# Reshaping a minibinder against a J domain-containing protein

The target is a J domain-containing protein from Actinomycetes.

Target sequence: MTSDITWYDVLGVLPGALPDEIAEAWQARKDALLPGAFKGAPPKVLSVADRARKAVDEAWSVLADPAARVAYDVDMGFRRPGEGLAPPSSEPSEPNPSLSDGWTVADEEALEPYPGRPSRVLVPDVGGLFFRACDYVAARAGLNLEPIRLTAHPMPVEGLVVGQAPAPGERVHRDSTLTVQLWHPPEPEDQ

Starting binder sequence: SSYLYNQLIKSIFSAISKSSTPSEAIKSLEKILKDYRKLEKENPEETEKAIKEAEEWIDYYKKQQ

Computed backbone of the complex, before any changes:
């Protein structure tokens, strides 16, 4: 399993998500990324918002098309080669490696250090993701997430990650802190 | 090293997060910049990136005044 960002991470849903859940997540992110939400923002934030819009549209183009989704799931290891559309599941058949709690923090803490377990991990690129996805991405990468807000007022909507430390692609010790800088759009009272 | 860069960037994020006004943000970031420029000779590549980011935020907040 790679530490790469998946289209499911972009939409903040599990790989087993129902089509209606994917559509709802896509629409919510499209609404949160409307240009009015970023009026007056610094160029860095505007650039990240543009990347996020493209990523959300690309995730939709793949995950909303049943044939494209099957191909994507096979490539990512969420589905066995040659299987058709995943049947609706009343219970999980296999763990979701992106957003699954199949292994918890307790499981990680209970594991003894092994000589072969990597002590250094790669920092993922979480810029343009919404904060909800970052918990699972950080855990999957072997990092502890620490959010830092750009403003102090209440945050009724998920924050957009507009900065991070360490930088993407750096190698750090396992369980190092990934600090993310969150942009919260203003409340949509006069939008 | 990545440790120094991370500490410098986290200081910038924290200074912005704690500021209630653009003037406060500018003041805090300039204080951080003074310290970072003293460190620049020891690790210029990582310090330079952090200095640039702080300067960009200062420019933003100056426009908010």
């Amino acid at each position: 399993m790679t530490s790469d960002i998946t289209w499911y991470d972009v939409l903040g849903v599990l790989p087993g998500a129902l089509p209606d859940e994917i559509a709802e997540a896509w629409q919510a992110r499209k609404d949160a990324l409307l240009p009015g939400a970023f009026k007056g923002a610094p160029p860095k934030v505007l650039s990240v918002a543009d990347r996020a819009r493209k990523a959300v549209d690309e995730a939709w183009s793949v995950l909303a098309d049943p044939a494209a989704r099957v191909a994507y799931d096979v490539d990512m290891g969420f589905r066995r080669p040659g299987e058709g559309l995943a049947p609706p599941s009343s219970e999980p058949s296999e763990p979701n490696p992106s957003l699954s709690d199949g292994w918890t923090v307790a499981d990680e803490e209970a594991l003894e250090p092994y000589p072969g377990r990597p002590s250094r991990v790669l920092v993922p690129d979480v810029g343009g993701l919404f904060f909800r996805a970052c918990d699972y991405v950080a855990a999957r990468a072997g990092l502890n997430l620490e959010p830092i807000r750009l403003t102090a007022h209440p945050m009724p909507v998920e924050g957009l990650v507009v900065g991070q430390a360490p930088a993407p692609g750096e190698r750090v010790h396992r369980d190092s802190t990934l600090t993310v800088q969150l942009w919260h759009p203003p409340e949509p009272e006069d939008q | 090293s990545s440790y120094l860069y991370n500490q410098l960037i986290k200081s910038i994020f924290s200074a912005i997060s704690k500021s209630s006004t653009p003037s406060e943000a500018i003041k805090s970031l300039e204080k951080i910049l003074k310290d970072y420029r003293k460190l620049e000779k020891e690790n210029p590549e990582e310090t330079e990136k952090a200095i640039k980011e702080a300067e960009e935020w200062i420019d933003y907040y100056k426009k908010q005044q």

All structures and all changes in binding described here are computational predictions, and none has been checked by measurement.

## Helix 1 and the target's strands

Round 1 makes the replacements N6I+S17W in binder helix 1. In the starting design, the first baseline, N6 rests against target P166 and S17 hydrogen-bonds to the backbone of target R149. Flag on N6I+S17W: predicted affinity loss, so the baseline stays. The variant cannot be placed reliably on the target. Exchanging small polar side chains for hydrophobic ones may cost a hydrogen bond or crowd the interface.

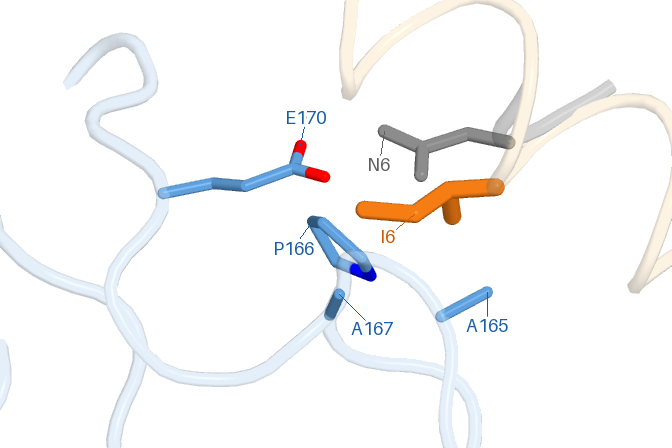
N6I overlaid on the earlier pose, with the old side chain in gray, the new one in orange and target A165, P166, A167 and E170 in blue. Throughout, dashed lines are the polar contacts of just the one model drawn; the discussion ignores those that don't recur across predictions.

Round 2 tries F13I alone. The binder's F13 ring lies across target strand residues I148, G163, Q164, T179 and Q181. If F13I is applied, binding is predicted to go up sharply, and it joins the baseline. I13 contacts target Q164, T179, V180 and Q181. Binder N6 gains a hydrogen bond to the backbone of target A167, while binder I16 leaves target L150. A compact, beta-branched side chain probably seats the helix against these strands better than a broad ring does.

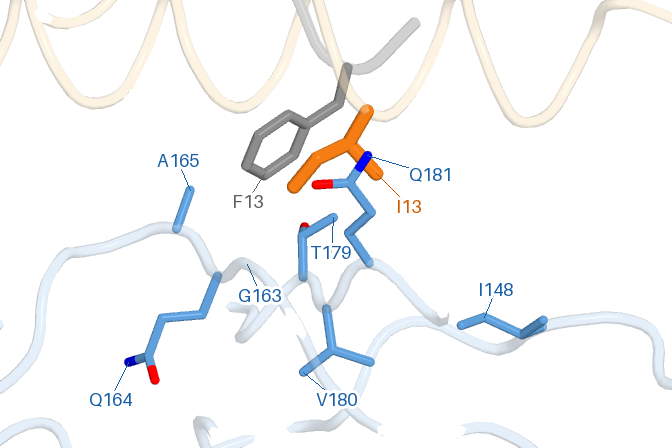
F13I among target I148, G163, Q164, A165, T179, V180 and Q181.

Round 3 combines S14K+I16Q in helix 1 with K63R in helix 3. I16 only grazes target Q181, and S14 and K63 have no lasting partner. Relative to the baseline, the set makes the modelled interaction stronger, and all three replacements are carried forward.

Q16 lies against target L150 and hydrogen-bonds to target Q181, R63 hydrogen-bonds to the backbone of target G40, and K14 stays free. The pose shifts: binder K10 and I13 meet target A165, while binder N6 settles against target A167, giving up target P166 and its hydrogen bonds to target A167 and E170. The new polar links plausibly secure both helices, though no replacement is isolated.

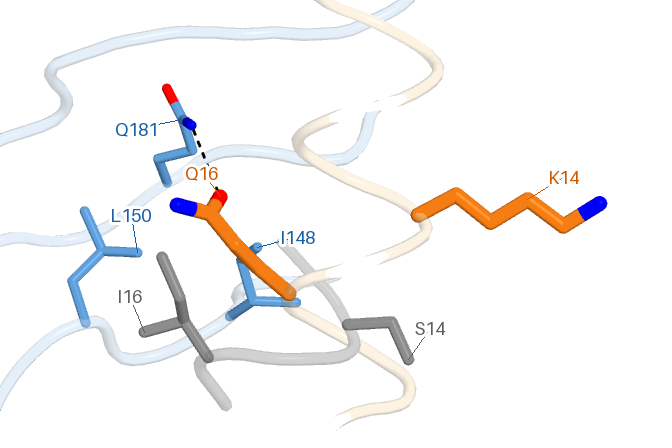
I16Q and S14K, shown with target I148, L150 and Q181.

Round 4 tests I13L+E56R. Binder I13 sits among target I148, Q164, A165, T179 and Q181, and E56 in helix 3 leans on target P43. Computed affinity following I13L+E56R turns out much lower, and the pair is dropped. No dependable bound arrangement emerges. Leucine branches farther from the backbone and may fit the strands poorly, while arginine could bring an unwelcome positive charge near target K44.

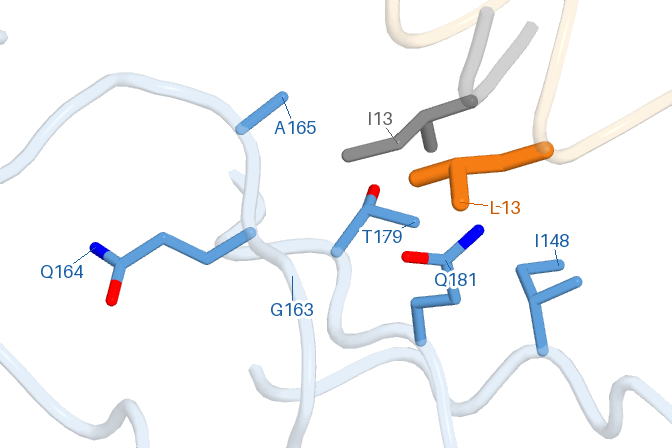
I13L beside target I148, G163, Q164, A165, T179 and Q181.

## Helix 3, the target's G40–V45 stretch and the neighbouring strands

Round 5 applies I13L+E53A+E56D. In the baseline, I13 occupies the strand patch, E53 lies along target K44 and forms a salt bridge with it, and E56 touches target P43. Flag on this trio: a large predicted affinity loss, so it is set aside. L13 retains only target T179 and Q181, A53 has no stable partner, and D56 still reaches target P43. Binder N6 also leaves target A167. Thinner packing and the missing salt bridge probably both contribute.

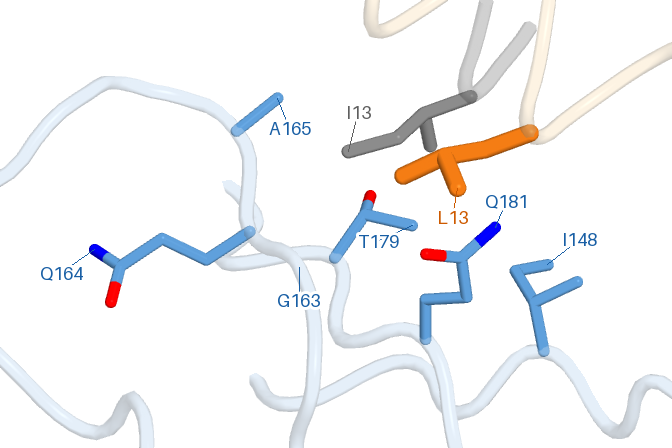
I13L with the target patch formed by I148, G163, Q164, A165, T179 and Q181.

Round 6 introduces E53M+R63S at the binder residues that pair with target K44 and the backbone of target G40. If these are applied, binding is expected to go down steeply, and the baseline holds. M53 merely brushes target K44, and S63 makes no lasting contact. Binder I13 loses target Q164 and A165, and binder N6 trades target A167 for a hydrogen bond to target E170. Removing helix 3's polar anchors appears to disturb helix 1 too.

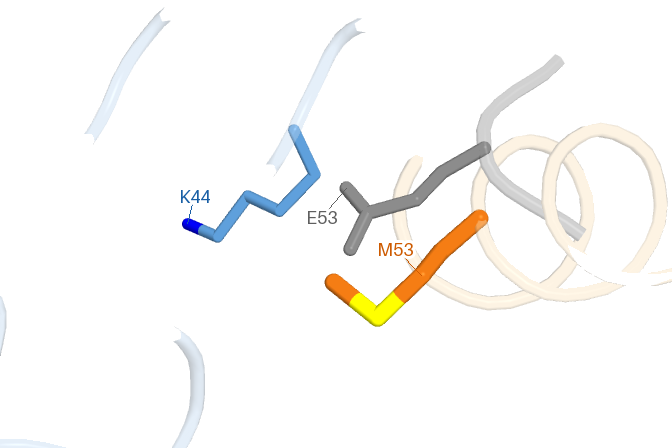
E53M next to target K44.

Round 7 makes Q16M+E53D+E56W. Q16 engages target L150 and Q181, E53 pairs with target K44, and E56 rests on target P43. Relative to the baseline, these replacements make the predicted interaction far weaker, and none is kept. With no trustworthy pose, contacts cannot explain the result. Methionine lacks glutamine's hydrogen-bonding amide, aspartate has less reach than glutamate, and tryptophan adds considerable bulk, any of which could matter.

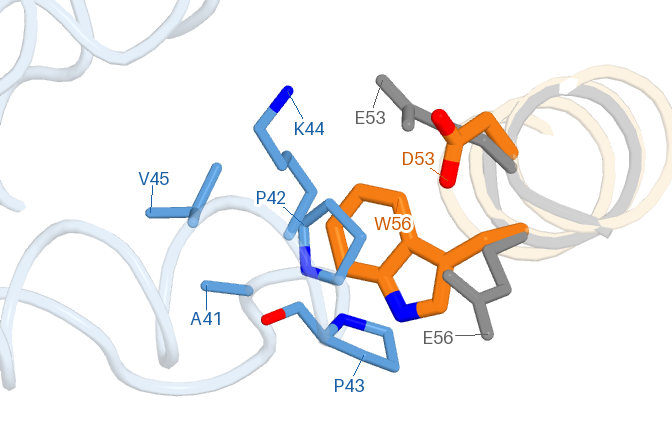
E56W and E53D overlaid on the earlier pose, with target A41, P42, P43, K44 and V45.

Round 8 tries N6L+Y60T. Binder N6 touches target A167, and Y60 in helix 3 lies against target P42 and W183. Modelled affinity following N6L+Y60T turns out much lower, so the baseline remains. Both new side chains keep the same partners, leaving the loss unexplained by contacts alone. Threonine covers less surface than tyrosine and is less comfortable in a helix, which may be the cost, although N6L could share the blame.

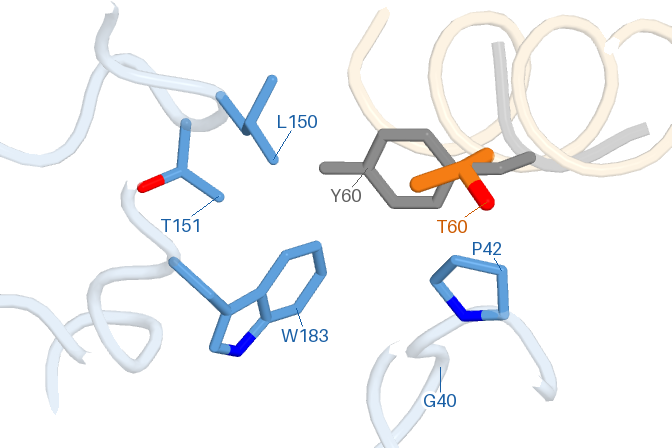
Y60T among target G40, P42, L150, T151 and W183.

Round 9 brings N6H+I13P+W57L. N6 meets target A167, I13 fills the strand patch, and W57 in helix 3 spans target P42, V45 and L150. Flag on this set: a large computed affinity loss, and it is discarded. The binder's placement becomes uncertain. Proline lacks the backbone NH needed for helical hydrogen bonding and probably distorts helix 1, while leucine may be too small to cover tryptophan's hydrophobic site.

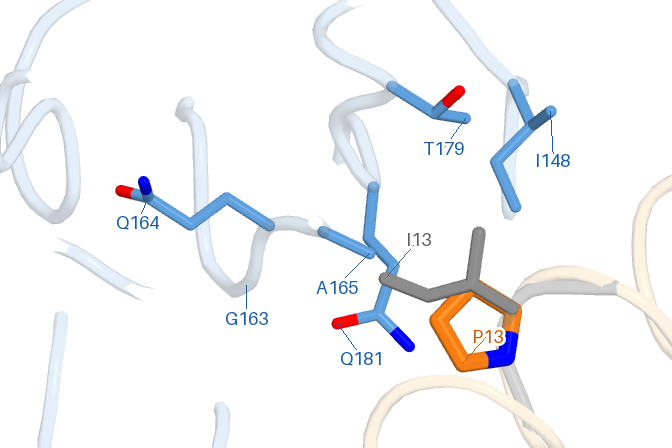
I13P overlaid on the earlier pose, near target I148, G163, Q164, A165, T179 and Q181.

## The strand patch and the polar rim

Round 10 tests K10N alone, where the binder's lysine lies against target A165. If K10N is applied, binding is predicted to go down, so the baseline is unchanged. N10 still touches target A165, and the contacts offer no clear cause. Asparagine is shorter and a poorer helix former, so it may support this part of helix 1 less well.

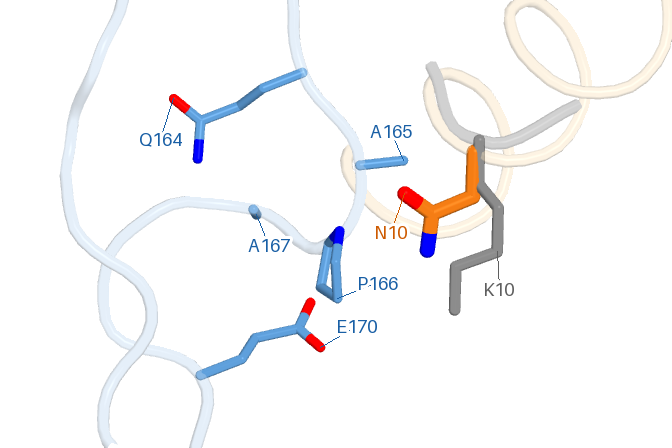
K10N alongside target Q164, A165, P166, A167 and E170.

Round 11 applies N6R+I13M+E53R. The outgoing residues contact target A167, the strand patch and target K44, respectively. Relative to the baseline, the trio makes the computed interaction much weaker and is not adopted. No reliable pose is found. R53 would replace attraction to target K44 with repulsion, and flexible methionine may not reproduce isoleucine's fit.

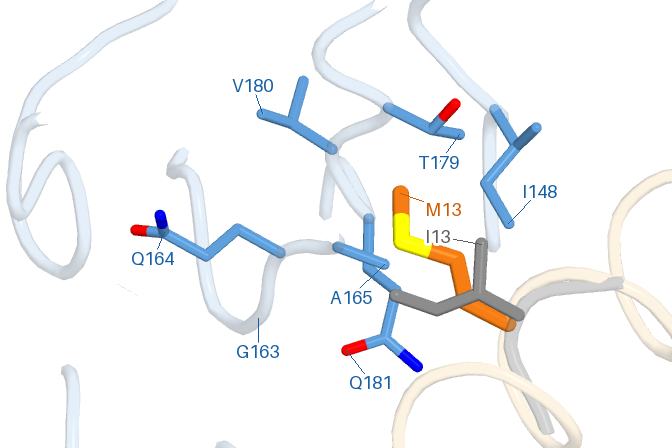
I13M overlaid on the earlier pose, with target I148, G163, Q164, A165, T179, V180 and Q181.

Round 12 makes Q16E+S17G+R63K. Q16 meets target L150 and Q181, S17 skims target I148, and R63 bonds to the backbone of target G40. Predicted affinity following these replacements turns out far lower, and they are dropped.

E16 preserves the contacts of Q16, G17 lightly touches target I148 and R149, and K63 loses the backbone bond. Binder K10 and I13 leave target A165. Binder N6 moves its packing to target P166 and hydrogen-bonds to the backbone of target A167, while binder S2 bonds to target E170. The lost arginine anchor, a helix loosened by glycine and the new charge are all plausible costs.

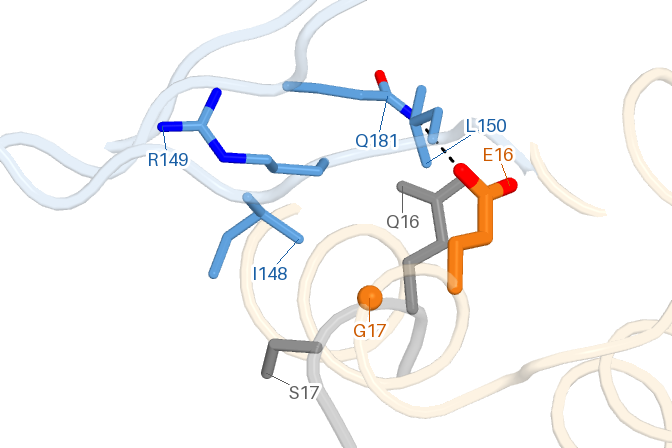
Q16E and S17G beside target I148, R149, L150 and Q181.

Round 13 tries K14R+R63K. K14 has no regular target partner, whereas R63 hydrogen-bonds to the backbone of target G40. Flag on K14R+R63K: a large predicted affinity loss, leaving the baseline in place. Neither new residue holds a target contact, and binder N6 slips off target A167. Net charge is conserved, which suggests that arginine's reach and hydrogen-bonding geometry matter at position 63, though K14R is not separately tested.

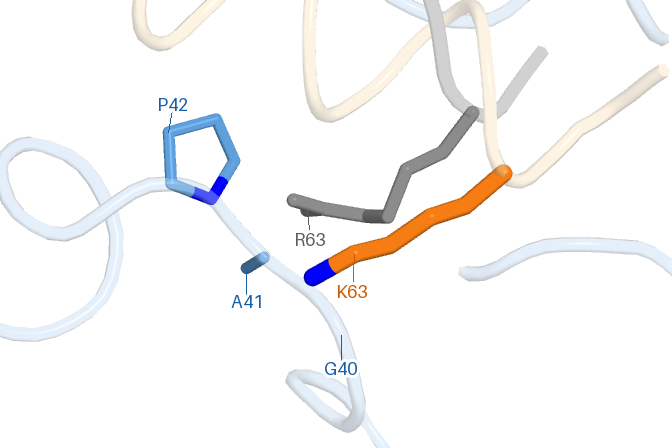
R63K near target G40, A41 and P42.

Round 14 combines I13R+E53D+R63Y, at the binder positions facing the strand patch, target K44 and target G40. If the set is applied, modelled binding goes down substantially, so it is not retained. In a shifted pose, R13 touches and hydrogen-bonds to target Q181 but approaches the like charge of target K44. D53 loses the salt bridge, and Y63 lies against target K39 and G40.

Binder W57 gains target W183, and binder Y61 bonds to the backbone of target L150. Meanwhile binder N6 and K10 lose their packing, and binder Q16 loses its hydrogen bond. The new contacts apparently cannot offset charge repulsion and lost anchors.

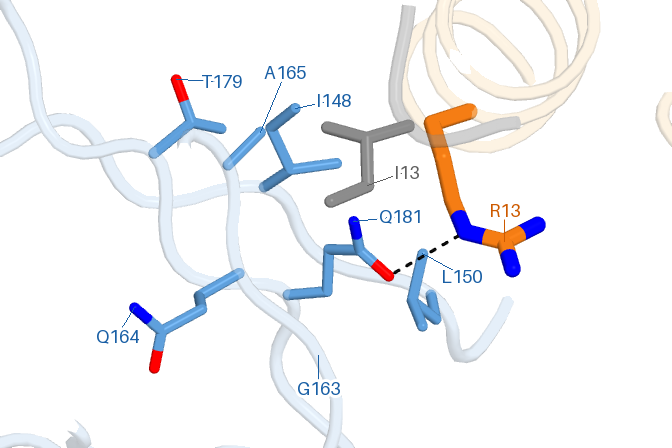
I13R among target I148, L150, G163, Q164, A165, T179 and Q181.

## Helix 1 along target Q164–E170

Round 15 tests N6R alone, where the binder's asparagine rests on target A167. Relative to the baseline, N6R makes the predicted interaction neither appreciably stronger nor weaker, and N6 stays. R6 keeps target A167 and adds a salt bridge to target E170, while binder Y60 gains a hydrogen bond to the backbone of target L150. A peripheral salt bridge may only repay the cost of displacing water and ordering arginine. The result also points toward the other replacements as the trouble in round 11.

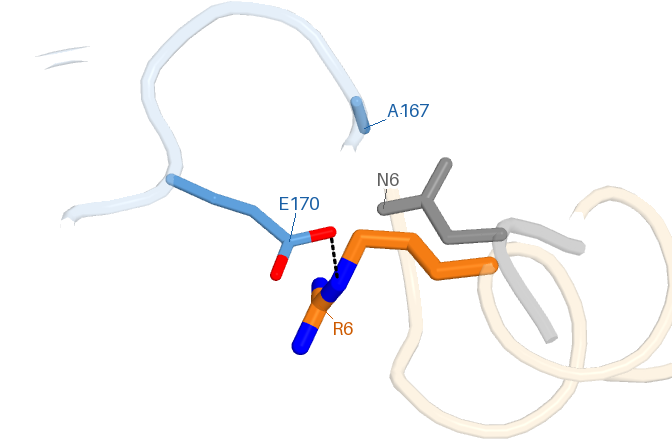
N6R with target A167 and E170.

Round 16 makes I9L+I13F. Binder I9 has only glancing contact with target K44 and Q164, and I13 sits in the strand patch. Computed affinity following I9L+I13F turns out lower, so neither is kept. L9 just grazes target Q164 and A165. F13 contacts target Q164, A165, T179 and Q181 but misses target I148. Binder W57 gains target W183, and binder N6 exchanges packing against target A167 for a backbone hydrogen bond. In light of round 2, the returning ring is the likelier cause.

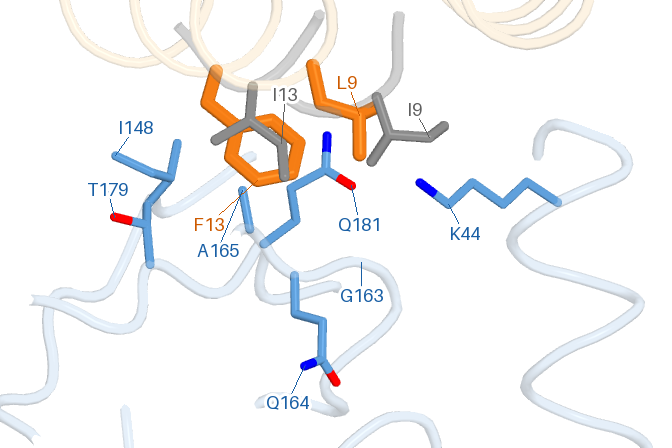
I13F and I9L, shown with target K44, I148, G163, Q164, A165, T179 and Q181.

Round 17 applies L8A+K10E. Binder L8 makes no sustained target contact, and K10 lies against target A165. Flag on L8A+K10E: predicted affinity gain, and both enter the baseline. A8 remains off the interface and E10 keeps target A165. Binder Y60 gains a hydrogen bond to the backbone of target L150, while binder Q16 loses contact with that residue.

The replaced residues' own contacts do not explain the gain, and neither can be credited alone. Glutamate and lysine are both longer and more helix-friendly than asparagine, so a preference for such side chains at position 10 would also fit round 10.

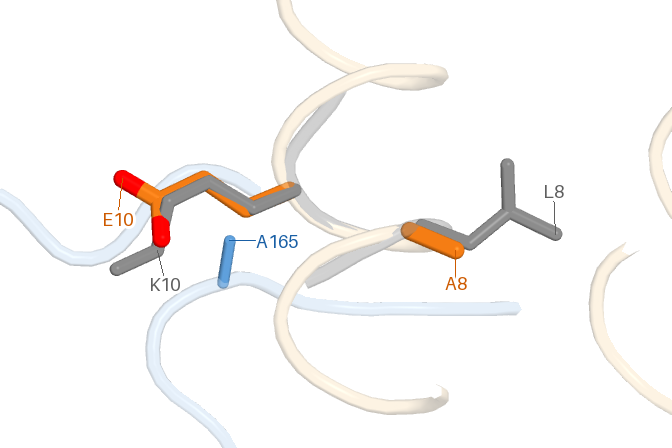
K10E and L8A, shown with target A165.

## The whole interface

The best design is the one from round 17, carrying L8A+K10E+F13I+S14K+I16Q+K63R. It is predicted to bind far better than the start, and its interface is modelled with confidence.

Final binder sequence: SSYLYNQAIESIIKAQSKSSTPSEAIKSLEKILKDYRKLEKENPEETEKAIKEAEEWIDYYKRQQ

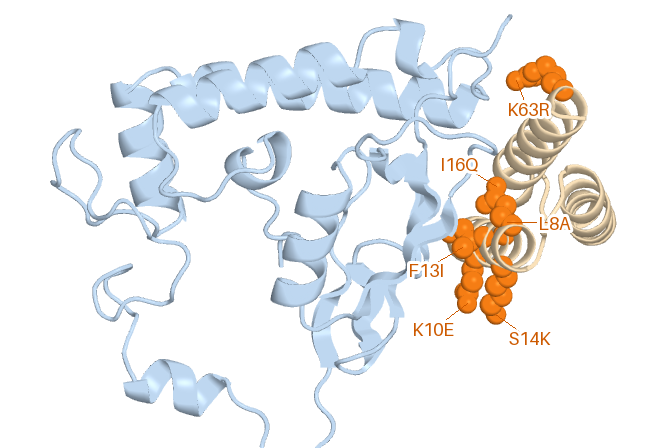
The final complex, with the target in pale blue, the binder in pale orange and side chains that differ from the start as orange spheres.

On binder helix 1, the predictions favor compact, beta-branched isoleucine at position 13, against target Q164, A165, T179 and Q181. This is the only gain traced to a single replacement. Around it, the favored design uses glutamine at 16 to hydrogen-bond to target Q181, a small serine at 17 against target I148, and a long, helix-friendly residue at 10 beside target A165. Position 6 accepts asparagine or arginine about equally.

On binder helix 3, the predictions favor glutamate at 53 for target K44, glutamate at 56 against target P43, and arginine at 63 for the backbone of target G40. Large aromatics supply the hydrophobic contact, with W57 on target P42, V45 and L150, and Y60 on target P42 and W183. These preferences come from combined replacements and are individually less certain.

The predictions disfavor phenylalanine at binder position 13 and asparagine at 10. They also disfavor combinations that put other side chains at 13, introduce proline or glycine into helix 1, shorten or remove the acid at 53, shrink the helix 3 aromatics, or replace R63, even with lysine.